# Editing a nanobody against a MoaF-related protein

The target was a MoaF-related domain-containing protein from Streptomyces, and the sequence used may represent just one of its domains. The site combined several loops with neighbouring strands, presenting a mixture of hydrophobic, polar and charged side chains.

Target sequence: MDTIGQTWAVDFGVDTPLGAGPFVATIRFDSTSKAVIVVTKGPGTLQGLTQNITYTSTRLRPCQYAITWHEPKTGAYVTQVEDFTARRVYDNILYGTKFFHMTGKLSRVR

Starting nanobody (VHH): QVQLVESGGGLVQVGGSLRLSCVVSGSGFYFSTIGWYRQAPGKRREMVADISFNKPPKYAGSVKGRFTISRDNAKKTSYLQMNNVKPEDTGVYYCRLKDDFDYWGQGTQVTVSS

Folding the sequences together gives this model.
Amino acid sequence: MDTIGQTWAVDFGVDTPLGAGPFVATIRFDSTSKAVIVVTKGPGTLQGLTQNITYTSTRLRPCQYAITWHEPKTGAYVTQVEDFTARRVYDNILYGTKFFHMTGKLSRVR
Amino acid sequence: QVQLVESGGGLVQVGGSLRLSCVVSGSGFYFSTIGWYRQAPGKRREMVADISFNKPPKYAGSVKGRFTISRDNAKKTSYLQMNNVKPEDTGVYYCRLKDDFDYWGQGTQVTVSS
């Protein structure tokens, strides 16, 4: 599955480990290794956070990928499983000794 | 290694204003709580204000409405805007970063004179 040039939203629901209230982010895939992440809904200073990332992607099976990146603004390391068939994201965020697990619903924005 | 450096302290007249800064170096800032504490001679160190990455700021009752805490994540800096200062605001002001560990700065003196 080719996602280059597409923007996808991940809706993590409410009451995530990162705080109360809705958490939604978008990923715009600019190339096989470059993307833009935007937190469109999030608690506190996470609201509106925009990051240009360099990611690596491993295809696990058709339309299912494990992607990993370092966040230049937060300093976190993220490993995310994207299942475009089931429309699920499994997100793992490591920051120092803090480790955040959350699951989201994937949908195409454009 | 995390280091905190406060600045902006000094002499200020009653009713005046002063802005304190705390610059954090090293790792850790974005997902932590940063706060300001103060200690007057002969008294315990007390919380003045704190701000986390995901919640509204909190203030001690004695400064609410007069002081404002903020953070600039890009500069890894917290600010404490002190307005309408009173003699009881005199003391050493400390910046605190709470993450997995508890880090403190060296402090900056604020002296309120009439």

On the target, the loops supplied Leu18, Pro43 to Leu46, Pro72 to Thr74, Gly96 and Thr97, while the strands supplied Leu49, His70, Gly75, Tyr95, Lys98 and Phe100, among others. Numbering runs sequentially along each chain and follows no antibody scheme.

All structures and binding effects described here were predicted by computation, and none was measured in a laboratory. Each mutant was compared with the parent sequence, meaning the best design up to that point. The starting nanobody could not be placed on the target with confidence.

## Positions in CDR3 and CDR2

The first mutant, D100N in the binder's CDR3, left predicted affinity about the same. Replacing a carboxylate with an amide removed a charge while preserving size, but neither version had a reliable binding mode, and the parent sequence was kept.

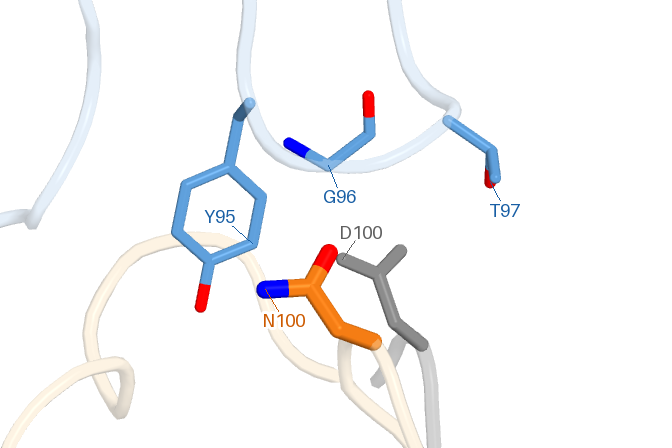
D100N beside target Tyr95, Gly96 and Thr97, with the old binder laid onto the new pose; in the close-ups, the old side chain is gray, the new one orange and the target blue. Here and below, any dashes link polar atoms that lie close in one sampled model; only those that persist from model to model count as bonds in the text.

With N54Q in CDR2, predicted affinity was lower. Glutamine carries the same amide as asparagine on a longer arm. The binder's placement remained uncertain, so no particular contact could be blamed.

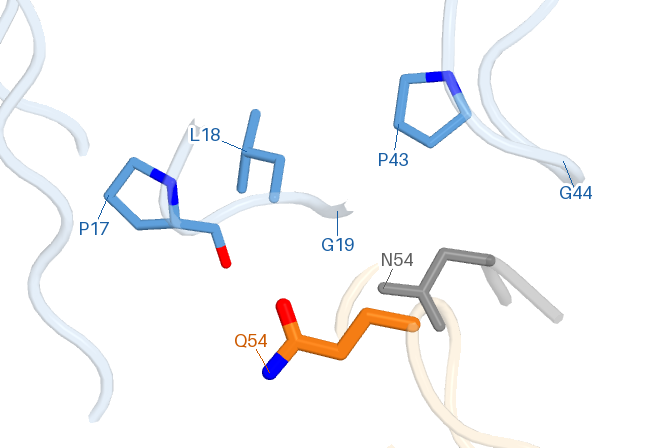
N54Q with target Leu18, Gly19, Pro43 and Gly44.

N54V also lowered predicted affinity, again without a dependable pose. Since both a longer amide and a branched hydrocarbon fared worse, the position may have suited a short polar side chain. Asn54 stayed.

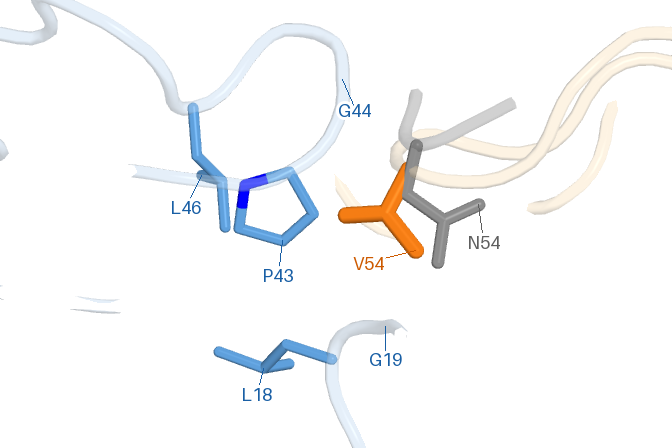
N54V with target Leu18, Gly19, Pro43 and Leu46.

D100T made no appreciable difference to predicted affinity. A small hydroxyl-bearing side chain left the binding mode as unresolved as before, and the edit was set aside.

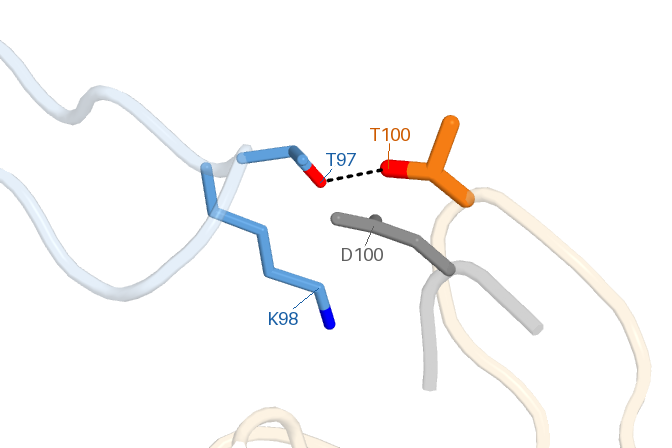
D100T with target Thr97 and Lys98.

Predicted affinity was higher with F53Y in CDR2, and a confident pose appeared for the first time. The binder's Tyr53 packed against target Leu46, and its backbone formed hydrogen bonds with target Thr45, one of them backbone to backbone. An aromatic ring is a natural partner for leucine, but none of these contacts required the added hydroxyl, so its role was unclear. This mutant became the parent sequence.

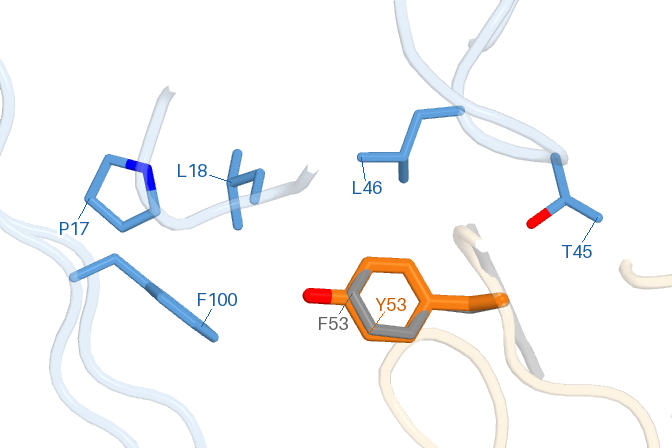
F53Y with target Leu18, Thr45, Leu46 and Phe100.

## CDR1 and the neighbouring loops

Y30F, in CDR1, raised predicted affinity. The binder's Tyr30 had rested against target Leu49 and Thr74. Phe30 kept both contacts, added Leu46 and made a backbone hydrogen bond to target Tyr95, although the binder's framework Arg71 lost its packing on target Thr45. A purely hydrophobic ring probably suited the two leucines better than one bearing a hydroxyl, which is costly to bury without a partner. The edit was carried forward.

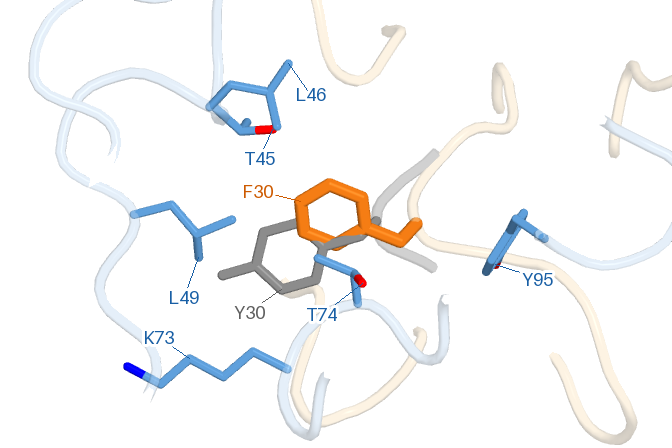
Y30F with target Leu46, Leu49, Thr74 and Tyr95.

The next mutant combined G28Y in CDR1 with D99E in CDR3, and its predicted affinity was much higher. Whereas the binder's Gly28 had only grazed target Tyr95, Tyr28 lay against His70, Thr74, Gly75 and Tyr95. At binder position 99, aspartate's salt bridge with target Lys98 gave way to a hydrogen bond from the longer glutamate to Tyr95. The binder's Arg71 regained target Thr45, and its Phe29 lost a backbone hydrogen bond to Tyr95.

The new ring plausibly covered surface that glycine had left bare, while glutamate offered extra reach. Neither edit was tested alone, however, so the gain belonged to the pair. Both entered the parent sequence.

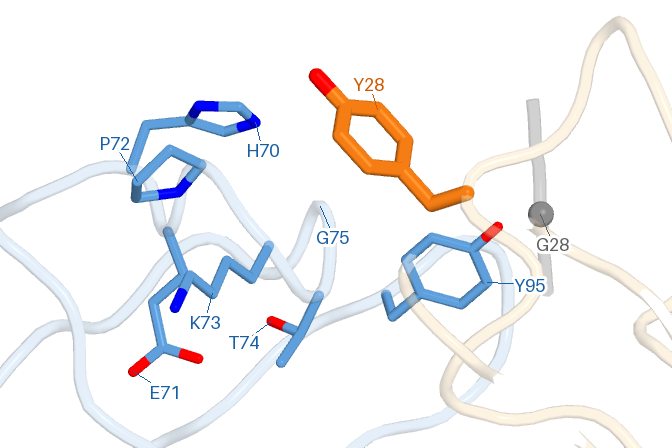
G28Y with target His70, Thr74, Gly75 and Tyr95, the old binder laid onto the new pose.

Pairing F31T in CDR1 with E99Y in CDR3 lowered predicted affinity sharply. In the parent sequence, Phe31 had packed against target Thr74, Tyr95 and Phe100, and Glu99 had hydrogen-bonded to Tyr95. The mutant could no longer be placed reliably. Shrinking the ring or replacing the acid with a bulky aromatic could each have been responsible, and both edits were dropped.

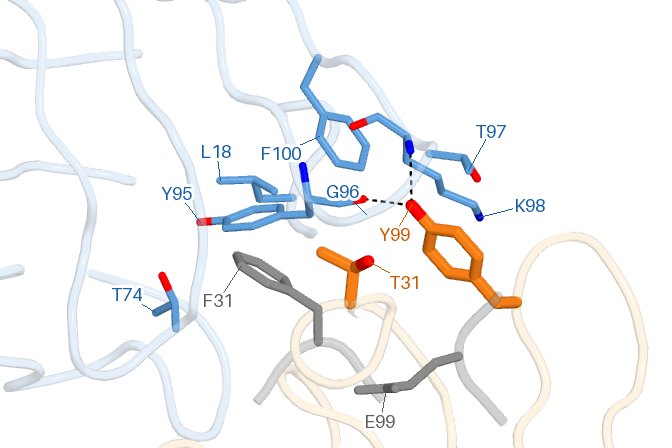
F31T and E99Y with target Thr74, Tyr95, Lys98 and Phe100.

Y53W in CDR2 gave a lower predicted affinity. Tryptophan kept tyrosine's backbone hydrogen bonds to target Thr45 and its packing on Leu46, and it also reached Leu18. Meanwhile, target Thr45 gained contact with the binder's Phe30 and lost it with Arg71. These changes did not clearly explain the decline, though the larger ring may have shifted its neighbours. Tyr53 was retained.

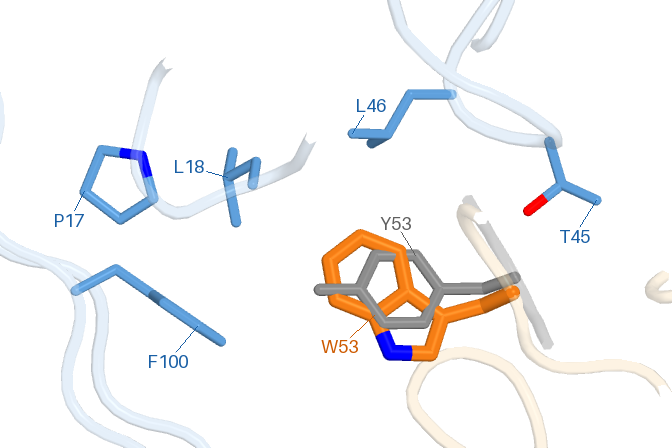
Y53W with target Leu18, Thr45 and Leu46.

## The hydrophobic residues of CDR1

For F31L, predicted affinity was much lower. The binder's Phe31 had spanned target Thr74, Tyr95 and Phe100, but leucine packed only on Tyr95. It gained a backbone hydrogen bond to that residue, and the binder's Tyr53 gained a hydrogen bond to the backbone of target Leu18, yet these did not compensate. Hydrophobicity alone seemed insufficient here: a broad, flat ring probably fitted the two target aromatics better. Phe31 stayed.

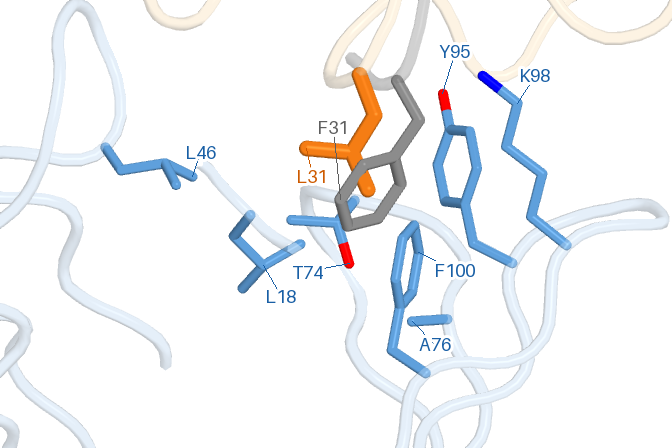
F31L with target Thr74, Tyr95 and Phe100.

F29I lowered predicted affinity, even though both phenylalanine and isoleucine made only marginal contact with target Tyr95. The differences lay elsewhere. The binder's Phe31 lost target Phe100 and picked up Leu46, while framework Arg71 and Asn73 lost their packing and hydrogen bond, respectively, with target Thr45. New contacts from binder Tyr28 to Tyr95 and from Phe30 to Thr45 did not make up the difference. Phe29, which was kept, may have served to shape CDR1 and position its neighbours.

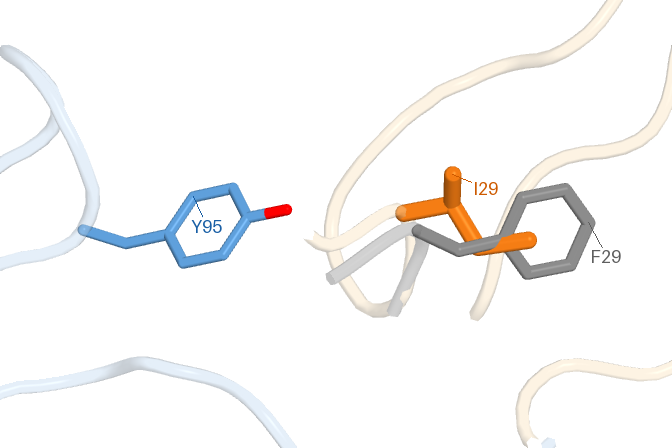
F29I with target Tyr95.

Predicted affinity fell steeply with F30N. The binder's Phe30 had lain against target Leu46, Leu49 and Thr74, and with asparagine no trustworthy pose remained. A small amide is a poor match for leucine side chains. Together with Y30F, this suggested a preference for a large nonpolar group, and Phe30 remained in the parent sequence.

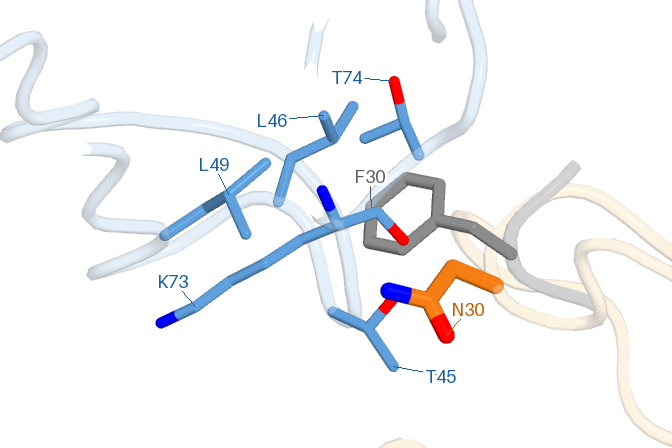
F30N laid onto the earlier design's pose, with target Leu46, Leu49 and Thr74.

## CDR3 and CDR1 around target Tyr95 to Lys98

D100N was tried again on the current parent sequence, and this time predicted affinity was higher. The binder's Asp100 had hydrogen-bonded to target Thr97, including its backbone, packed against it and formed a salt bridge with target Lys98. Asn100 kept just the hydrogen bonds.

Lost contacts could not by themselves explain a gain. One possibility was that a neutral amide made the same hydrogen bonds at a smaller cost in shed water. The edit was carried forward, and the contrast with its first test showed that an edit's predicted value can depend on the surrounding sequence.

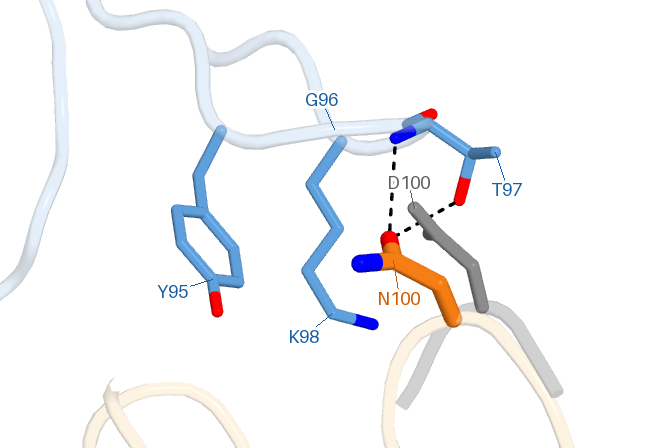
D100N with target Thr97 and Lys98.

Repeated on this new parent sequence, F29I made predicted affinity much lower. Where phenylalanine had just brushed target Tyr95, Ile29 formed a backbone hydrogen bond to it. The binder's Tyr28 also reached target Lys73, and Phe30 reached Thr45. However, binder Phe31 lost its packing on target Lys98 and Phe100, gaining only a backbone hydrogen bond to Lys98, and Asn73 again lost its bond to Thr45. The recurring losses supported an indirect, structural role for Phe29, which was retained.

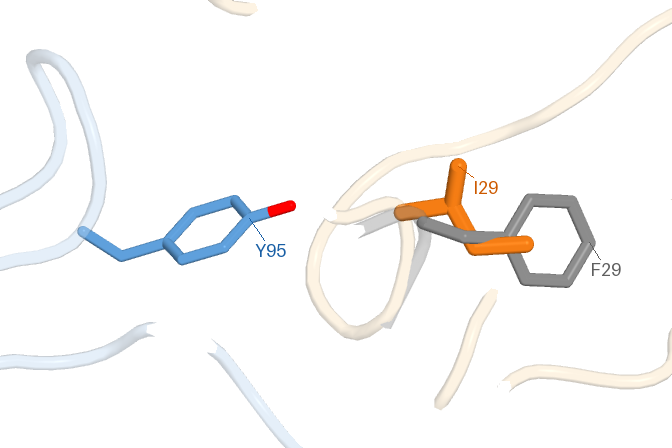
F29I in the updated parent sequence, with target Tyr95.

The charge reversal E99K caused a large drop in predicted affinity. The binder's Glu99 had packed on and hydrogen-bonded to target Tyr95, with a backbone hydrogen bond to Lys98. Lysine kept only a faint contact with Tyr95. Binder Phe31 also lost its packing on target Lys98 and Phe100, despite new contacts made by Phe30 and Tyr53. Lysine cannot accept a hydrogen bond as a carboxylate does, and its charge may have been unwelcome near target Lys98. Glu99 stayed.

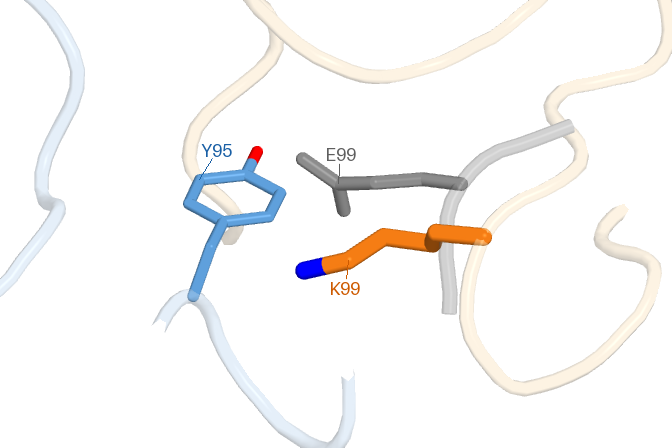
E99K with target Tyr95.

With N100H, predicted affinity was far lower. Histidine kept one hydrogen bond to target Thr97 but lost the one asparagine had made to its backbone. The binder's Glu99 lost its backbone bond to target Lys98, and Phe31 traded its packing on Lys98 and Phe100 for a backbone bond to Lys98. Binder Phe30 gained contact with target Thr45. The bulkier ring probably could not reproduce the amide's geometry against this loop, and Asn100 was kept.

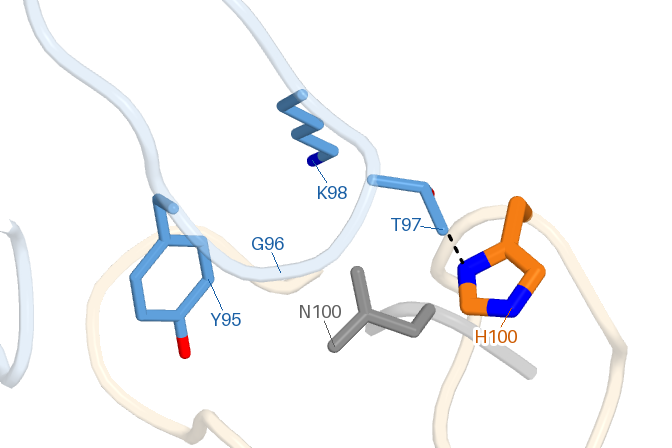
N100H with target Gly96, Thr97 and Lys98.

Y28P in CDR1 lowered predicted affinity. The binder's Tyr28 had covered target Thr74, Gly75 and Tyr95, whereas proline reached only Tyr95. Binder Phe29 and Phe30 gained backbone hydrogen bonds to Tyr95, but Phe31 exchanged target Lys98 and Phe100 for Leu18. Both the smaller surface and proline's constraint on the backbone may have contributed. The parent sequence was unchanged.

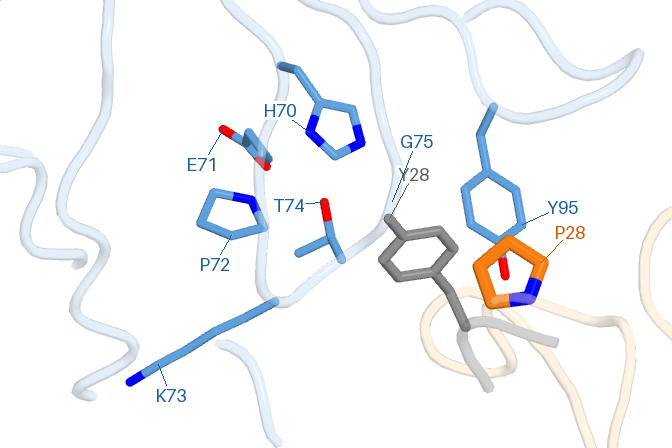
Y28P with target Thr74, Gly75 and Tyr95.

## The assembled interface

The best design carried G28Y, Y30F, F53Y, D99E and D100N. Its predicted affinity was much higher than that of the starting nanobody, and its interface was modelled with confidence.

Final sequence: QVQLVESGGGLVQVGGSLRLSCVVSGSYFFFSTIGWYRQAPGKRREMVADISYNKPPKYAGSVKGRFTISRDNAKKTSYLQMNNVKPEDTGVYYCRLKENFDYWGQGTQVTVSS

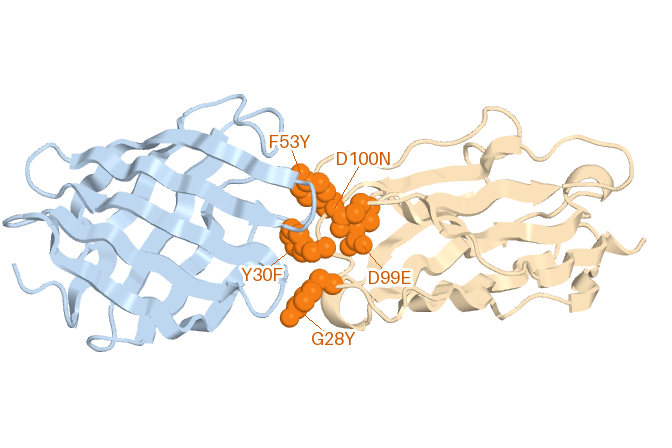
The final complex, with the target pale blue, the binder pale orange and the side chains that differ from the start as orange spheres.

The predictions favored an aromatic CDR1 on the binder: Tyr28 over target Thr74, Gly75 and Tyr95; Phe30 against Leu46, Leu49 and Thr74; and Phe31 against Thr74, Tyr95, Lys98 and Phe100. Phe29 appeared to support this arrangement despite little direct contact.

Around these rings, the predictions favored well-sized polar partners. In CDR2, Tyr53 held the target's Thr45–Leu46 segment, while the short Asn54 bonded to the backbone of target Leu18 and packed on Pro43. The binder's framework Arg71 and Asn73 also met Thr45. In CDR3, acidic Glu99 engaged target Tyr95 and Lys98, and neutral Asn100 bonded to Thr97.

The changes to avoid, according to the predictions, were removing any of the CDR1 aromatic rings, enlarging Tyr53 or Asn100, and placing a positive charge at binder position 99. Glutamine and valine at position 54 were also disfavored, though tested only before a reliable pose existed. New hydrogen bonds repeatedly failed to rescue predicted affinity when the binder's Phe31 lost its packing against target Phe100.